User: The target is 5-carboxymethyl-2-hydroxymuconate Delta-isomerase from Pseudomonas aeruginosa: MPHLVIEATANLRLETSPGELLEQANAALFASGQFGEADIKSRFVTLEAYRQGTAAVERAYLHACLSILDGRDAATRQALGESLCEVLAGAVAGGGEEGVQVSGGEEGVQV

The starting design is a 75-residue minibinder: SREAVERAFRLFVAMQNLPEKYRFFAAQQLVKRLLKSDDPEMRAFGREMKARLERGPLSDAEYEEYRRRMERLLQ

Predicted complex (target, then binder):
Amino acid sequence: MPHLVIEATANLRLETSPGELLEQANAALFASGQFGEADIKSRFVTLEAYRQGTAAVERAYLHACLSILDGRDAATRQALGESLCEVLAGAVAGGGEEGVQVSGGEEGVQV
Amino acid sequence: SREAVERAFRLFVAMQNLPEKYRFFAAQQLVKRLLKSDDPEMRAFGREMKARLERGPLSDAEYEEYRRRMERLLQ
């Protein structure tokens, strides 16, 4: 079953609501043809405590993790990640380029 | 970059049979990537699409026409 978790630092500026972001992300996952519509589960978590690096500067980031059952090849996982990356980039103010890793990983889009 | 345009275009194609709000979102993402392209033709197309999207969502025929024009630009 696909599970998507989007975690964002509380100071991150979003151009869309978290609810709209989740709708768009689920739509992209469904459009991939990989999952049944009702099987896609996603949630958004605002991080109250967060830190990027060691410098004394204010930073914000977003991390997304898509967890899927086994059996898909690397090309399919990459395509899912690319679709999610474009959705996430659209939601973040400033429009930077981002990456998303697919599987039970810790990497994702950073802005 | 060209890779970013290609990613946005794949999302644009993937969303074509989904409800209008998702198609509109994908079109906006494609515009953002086109406007930052090093290719003047892509930037010009991005400006055209941006202006059109300010008038509202694309019809099915307009979506398909933009898809075909993107295919030619990426050849």

Where does it sit?

Expert: Its first two helices and their connecting loop cover a mostly helical site, including target Glu23 to Ala31 and Glu82 to Gly90. Every structure and binding effect here is computed, with none measured in a laboratory.

User: What does Q29R do? In binder helix 2, Gln29 hydrogen-bonds to target Glu86, including its backbone.

Expert: Predicted binding is essentially unchanged, so the start remains the working design. Arg29 forms a salt bridge with Glu86 and meets target Gly90, perhaps only making up for the lost hydrogen bonds.

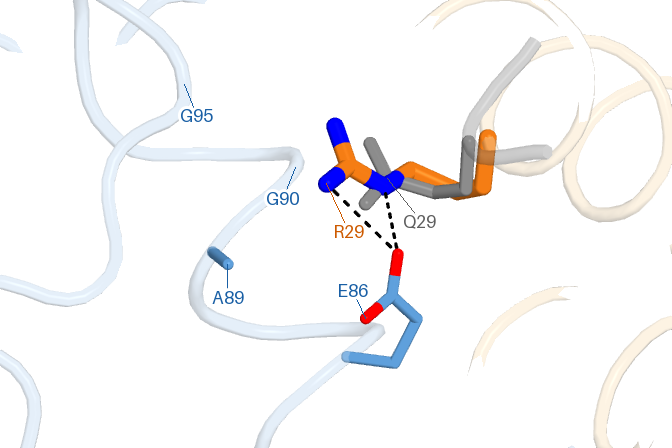
Q29R near target Glu86 and Gly90, with the old side chain gray, the new one orange and target residues blue. The close-ups each come from a single predicted structure, whose polar contacts are dashed; the text follows the consensus of the predictions, so the two can differ.

User: And R33K? Arg33, also in helix 2, forms a salt bridge with target Glu86.

Expert: Predicted affinity decreases. Lysine keeps the bridge, but binder Gln29 loses its backbone hydrogen bond. Arginine's broader charged group may hold this arrangement better.

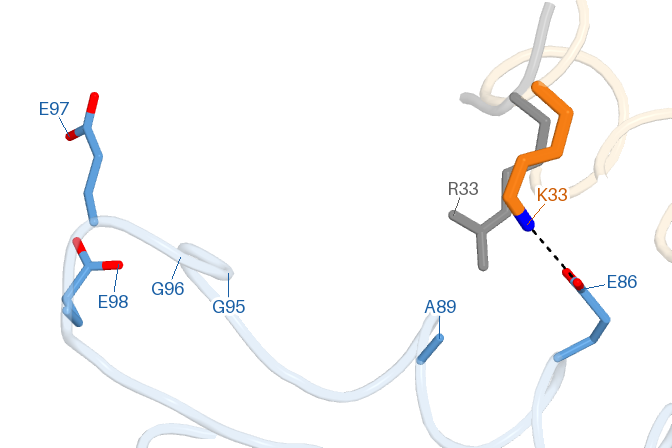
R33K near target Glu86 and Glu97.

User: What about A14L with Q29R? Helix 1's Ala14 grazes target Ala31, while Gln29 bonds to target Glu86.

Expert: Predicted binding holds steady. Leu14 reaches target Ala28 and Ala31, and Arg29 pairs with Glu86, but binder Met15 loses target Ala27, possibly offsetting any gain.

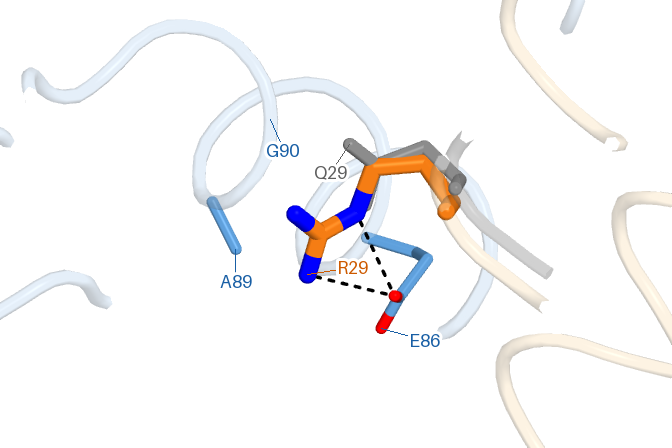
Q29R beside target Glu86, Ala89 and Gly90.

User: How do R7E and R33S fare together? Helix 1's Arg7 rests against target Glu82, and Arg33 pairs with target Glu86.

Expert: Predicted affinity decreases sharply, with no reliable placement of the binder. Removing positive charges and adding a negative one probably suits this acidic patch poorly, though the substitutions' effects cannot be separated.

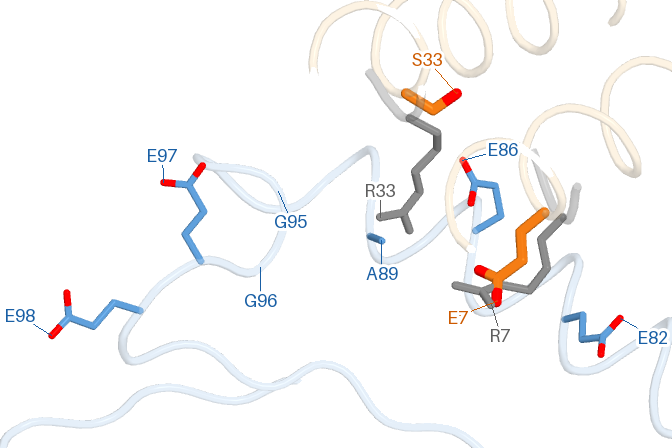
R7E and R33S with target Glu82 and Glu86.

User: Does F25T matter? Phe25 in helix 2 lies against target Gln24 and Val87.

Expert: Predicted binding is about the same. Thr25 keeps only Gln24, and binder Gln29 loses its backbone bond, while binder Leu11 gains target Ser83. The ring appears dispensable.

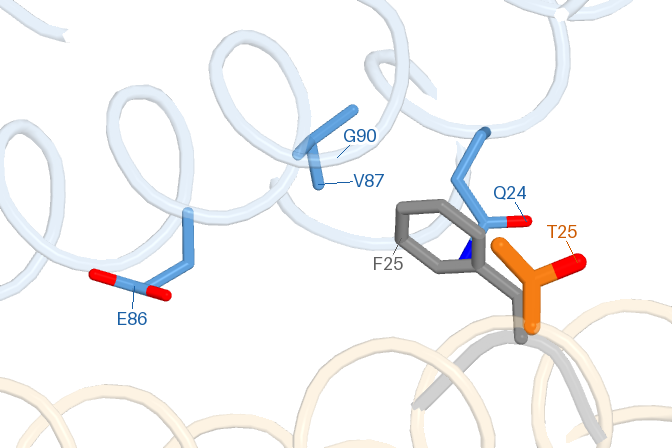
F25T near target Gln24 and Val87.

User: What about Y22F? Helix 2's Tyr22 contacts target Glu23, Gln24 and Ala27.

Expert: This variant is predicted to bind more tightly and becomes the working design. Phe22 touches the same residues, so contacts don't explain the gain. Dropping the hydroxyl may spare the cost of burying a polar group.

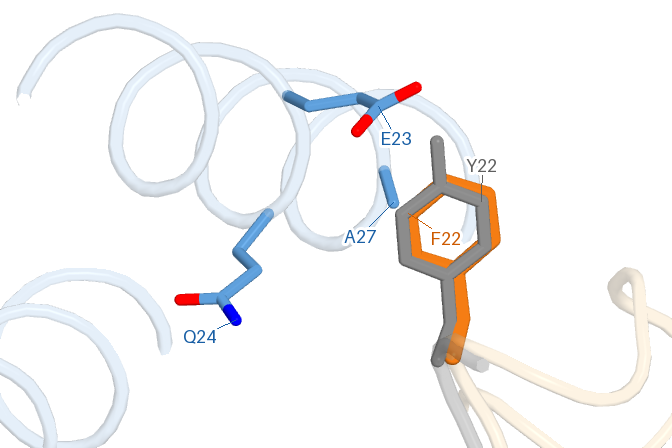
Y22F against target Glu23, Gln24 and Ala27.

User: And M15K? Met15 in helix 1 covers target Ala27 and Ala28.

Expert: Predicted binding is greatly reduced, and the pose becomes uncertain. The alanines' methyl groups probably offer nothing to compensate a buried charge.

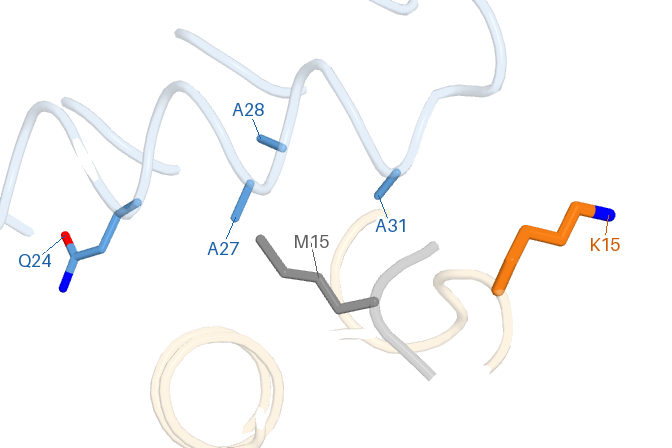
M15K overlaid on the working design's pose, near target Ala27 and Ala28.

User: What happens with F22L and Q29N? Phe22 touches target Glu23, Gln24 and Ala27; Gln29 bonds to target Glu86.

Expert: Predicted affinity decreases. Leu22 loses Gln24, and Asn29 still bonds to Glu86 but misses its backbone. Either smaller side chain may fall short, despite new salt bridges from binder Arg7 and Lys32.

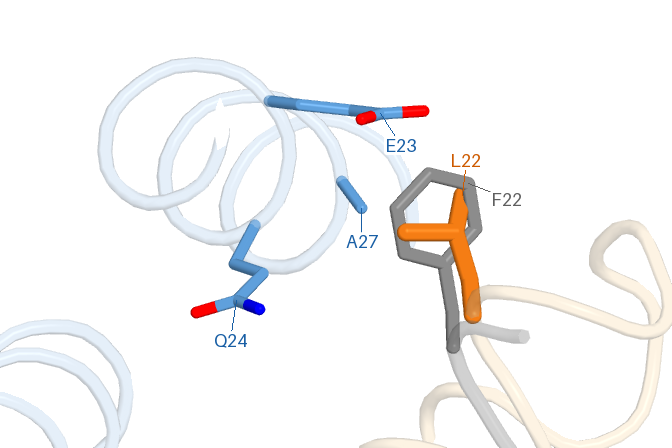
F22L beside target Glu23, Gln24 and Ala27.

User: How about A14G with Q29Y? Ala14 brushes target Ala31, and Gln29 engages target Glu86.

Expert: The variant is predicted to bind far more weakly, without a trustworthy pose. Glycine could destabilize helix 1, or tyrosine could fit badly against Glu86.

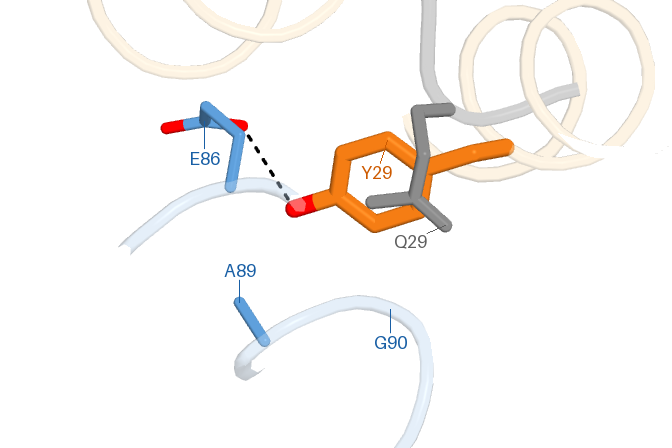
Q29Y with target Glu86, Ala89 and Gly90.

User: What does L11W do? Leu11 in helix 1 leans on target Glu86.

Expert: Predicted affinity decreases steeply, and no dependable binding arrangement emerges. Tryptophan is plausibly too bulky for the space between the helices.

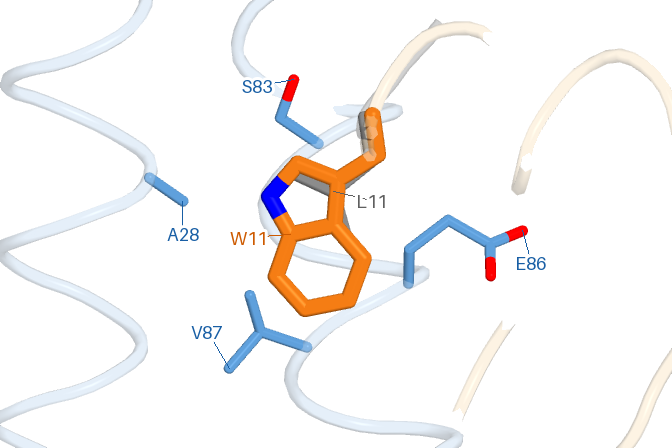
L11W among target Ala28, Ser83, Glu86 and Val87.

User: And A8M with F22L? Helix 1's Ala8 just reaches target Glu86, while Phe22 covers target Glu23, Gln24 and Ala27.

Expert: Predicted binding is much reduced, with the binder's position unresolved. Methionine may crowd Glu86, but F22L also appeared in an earlier weakened variant and could contribute.

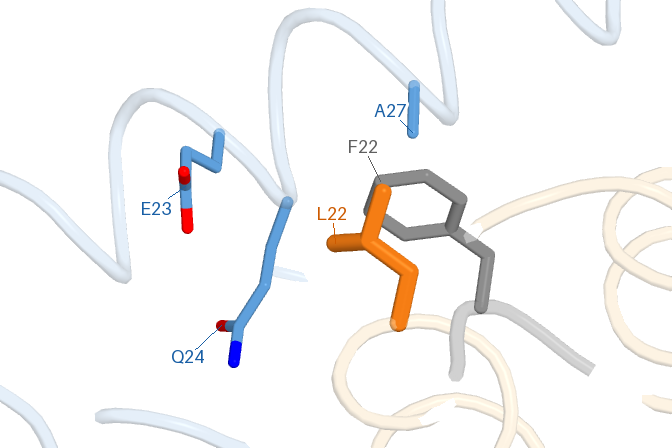
F22L near target Glu23, Gln24 and Ala27.

User: What about L11V and K32E? Leu11 contacts target Glu86, and helix 2's Lys32 now only skims target Gly90.

Expert: Predicted affinity decreases substantially. Val11 touches target Ser83 and Glu86, Glu32 has no lasting partner, and binder Gln29 no longer nestles against Glu86. Valine's poorer fit in helices or added negative charge near an acidic surface could be responsible.

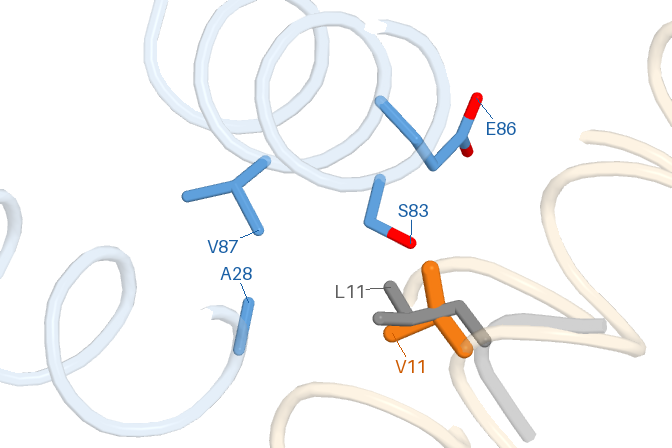
L11V with target Ser83, Glu86 and Val87.

User: Suppose L11V comes with A14M, where Ala14 lightly touches target Ala31?

Expert: This too is predicted to bind much more weakly. Val11 meets target Ser83 and Glu86, and Met14 reaches target Ala31, Ser32 and Ser83, yet binder Gln29 again loses its packing. The shared L11V is a suspect, although it never appears alone.

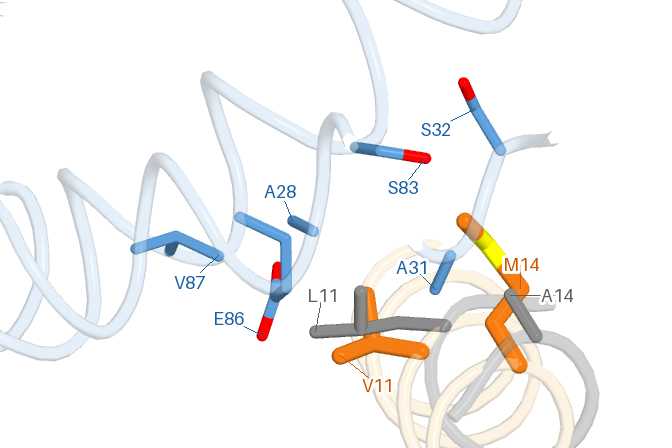
L11V and A14M near target Ala31, Ser32, Ser83 and Glu86.

User: How does Q29R fare with K36R? Gln29 bonds to target Glu86, and helix 2's Lys36 pairs with target Glu97.

Expert: Predicted binding is improved, and both substitutions enter the working design. Arg29 combines a salt bridge and backbone hydrogen bond to Glu86 with packing against target Ala89 and Gly90. Arg36 gives up Glu97 and merely brushes target Gly95. Keeping the backbone bond may help, but Q29R was neutral earlier, before Y22F, so neither substitution gets sole credit.

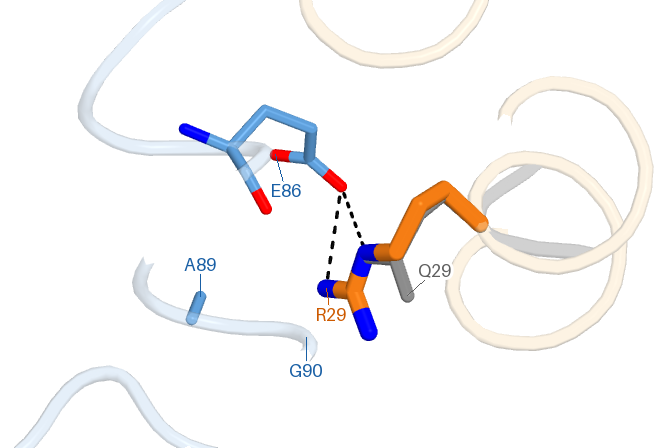
Q29R alongside target Glu86, Ala89 and Gly90.

User: And Q16R with L18M? Helix 1's Gln16 has no stable target contact; Leu18, in the loop, touches target Ala27, Phe30 and Ala31.

Expert: Predicted affinity increases, making this the working design. Met18 keeps the same partners and Arg16 finds none, so contacts leave the gain unexplained. Flexible methionine may fit the nonpolar patch better, or arginine may complement the target's negative charge from a distance.

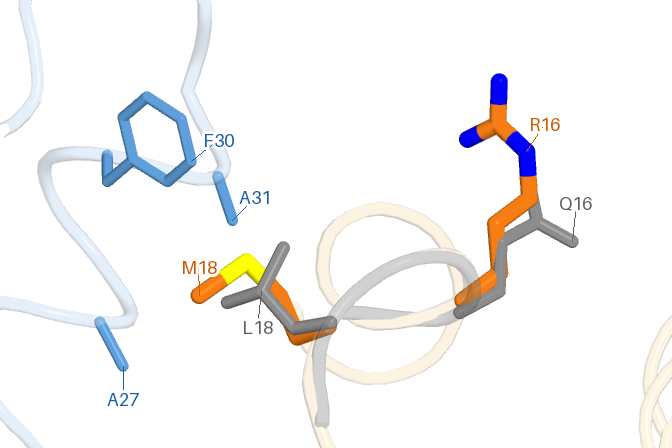
L18M and Q16R with target Ala27, Phe30 and Ala31.

User: What about E3A? Glu3 in helix 1 makes no lasting target contact.

Expert: Predicted binding is effectively unchanged. Ala3 also stays clear, which likely explains the tolerance.

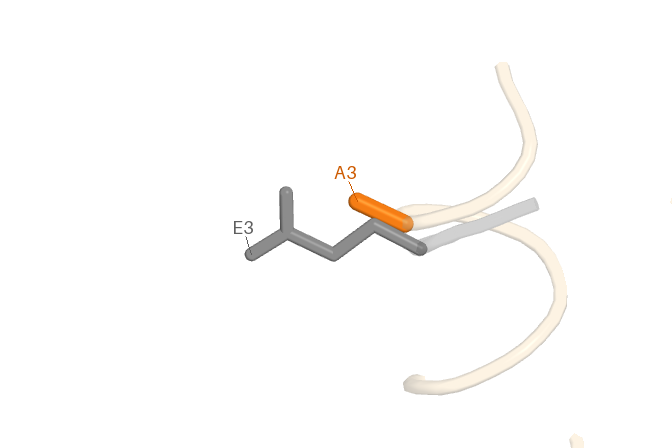
E3A, with no target residue close enough to draw.

User: And M42F? Met42 in helix 3 has no regular target partner.

Expert: Predicted affinity stays level. Phe42 gains no partner either, consistent with a position outside the interface.

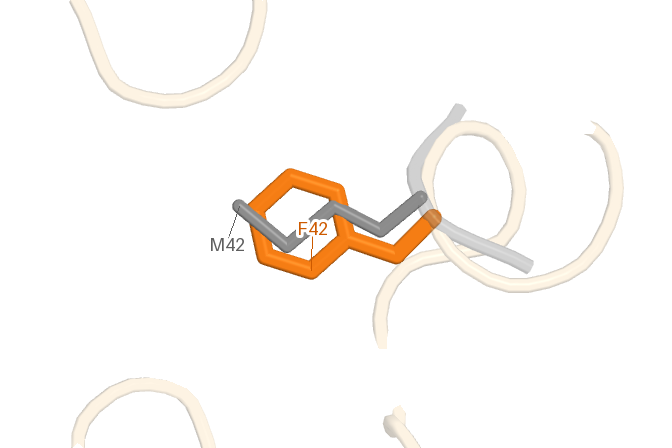
M42F, with no target residue nearby.

User: What if E3A accompanies F24R? Neither Glu3 nor helix 2's Phe24 steadily touches the target.

Expert: Predicted binding is about the same, so neither is kept. Both new residues remain off the interface, though binder Leu11 picks up target Val87. Extra positive charge apparently does not help everywhere.

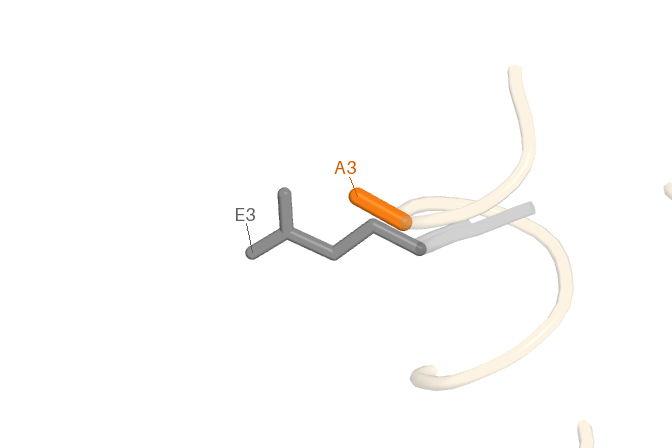
E3A, with no target residue in drawing range.

User: Which design is best overall, and what does this target want?

Expert: The best carries Q16R, L18M, Y22F, Q29R and K36R, and is predicted to bind far more tightly than the start, with a confidently modelled interface: SREAVERAFRLFVAMRNMPEKFRFFAAQRLVKRLLRSDDPEMRAFGREMKARLERGPLSDAEYEEYRRRMERLLQ

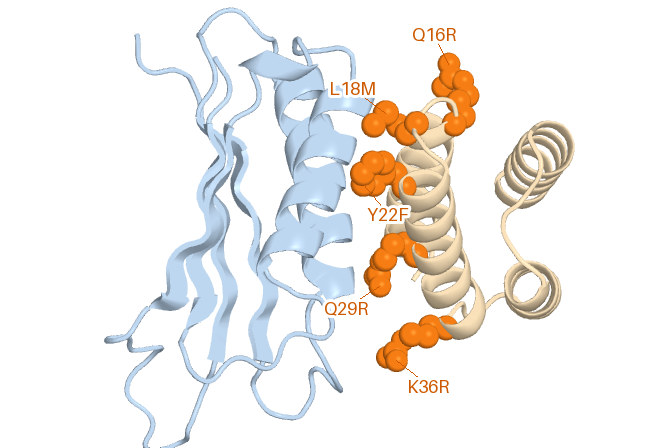
The final complex, with the target pale blue, the binder pale orange and side chains that differ from the start as orange spheres.

The predictions favor nonpolar side chains over target Ala27, Ala28, Phe30 and Ala31, supplied by binder Met15, Met18 and Phe22, with phenylalanine preferred to tyrosine at 22. Around the target's glutamates they favor positive residues: binder Arg7 and Arg10 at Glu82, Lys21 at Glu23, and Arg29 and Arg33 at Glu86. Leucine fares best among the residues tried at binder position 11, whereas 3, 24, 25 and 42 tolerate the changes tried.

They disfavor lysine at binder positions 15 and 33, and tryptophan at 11. With less certainty, because these come from paired substitutions, they also argue against valine at 11, leucine at 22, added bulk at 8, and replacing positive residues near the acidic patch with glutamate.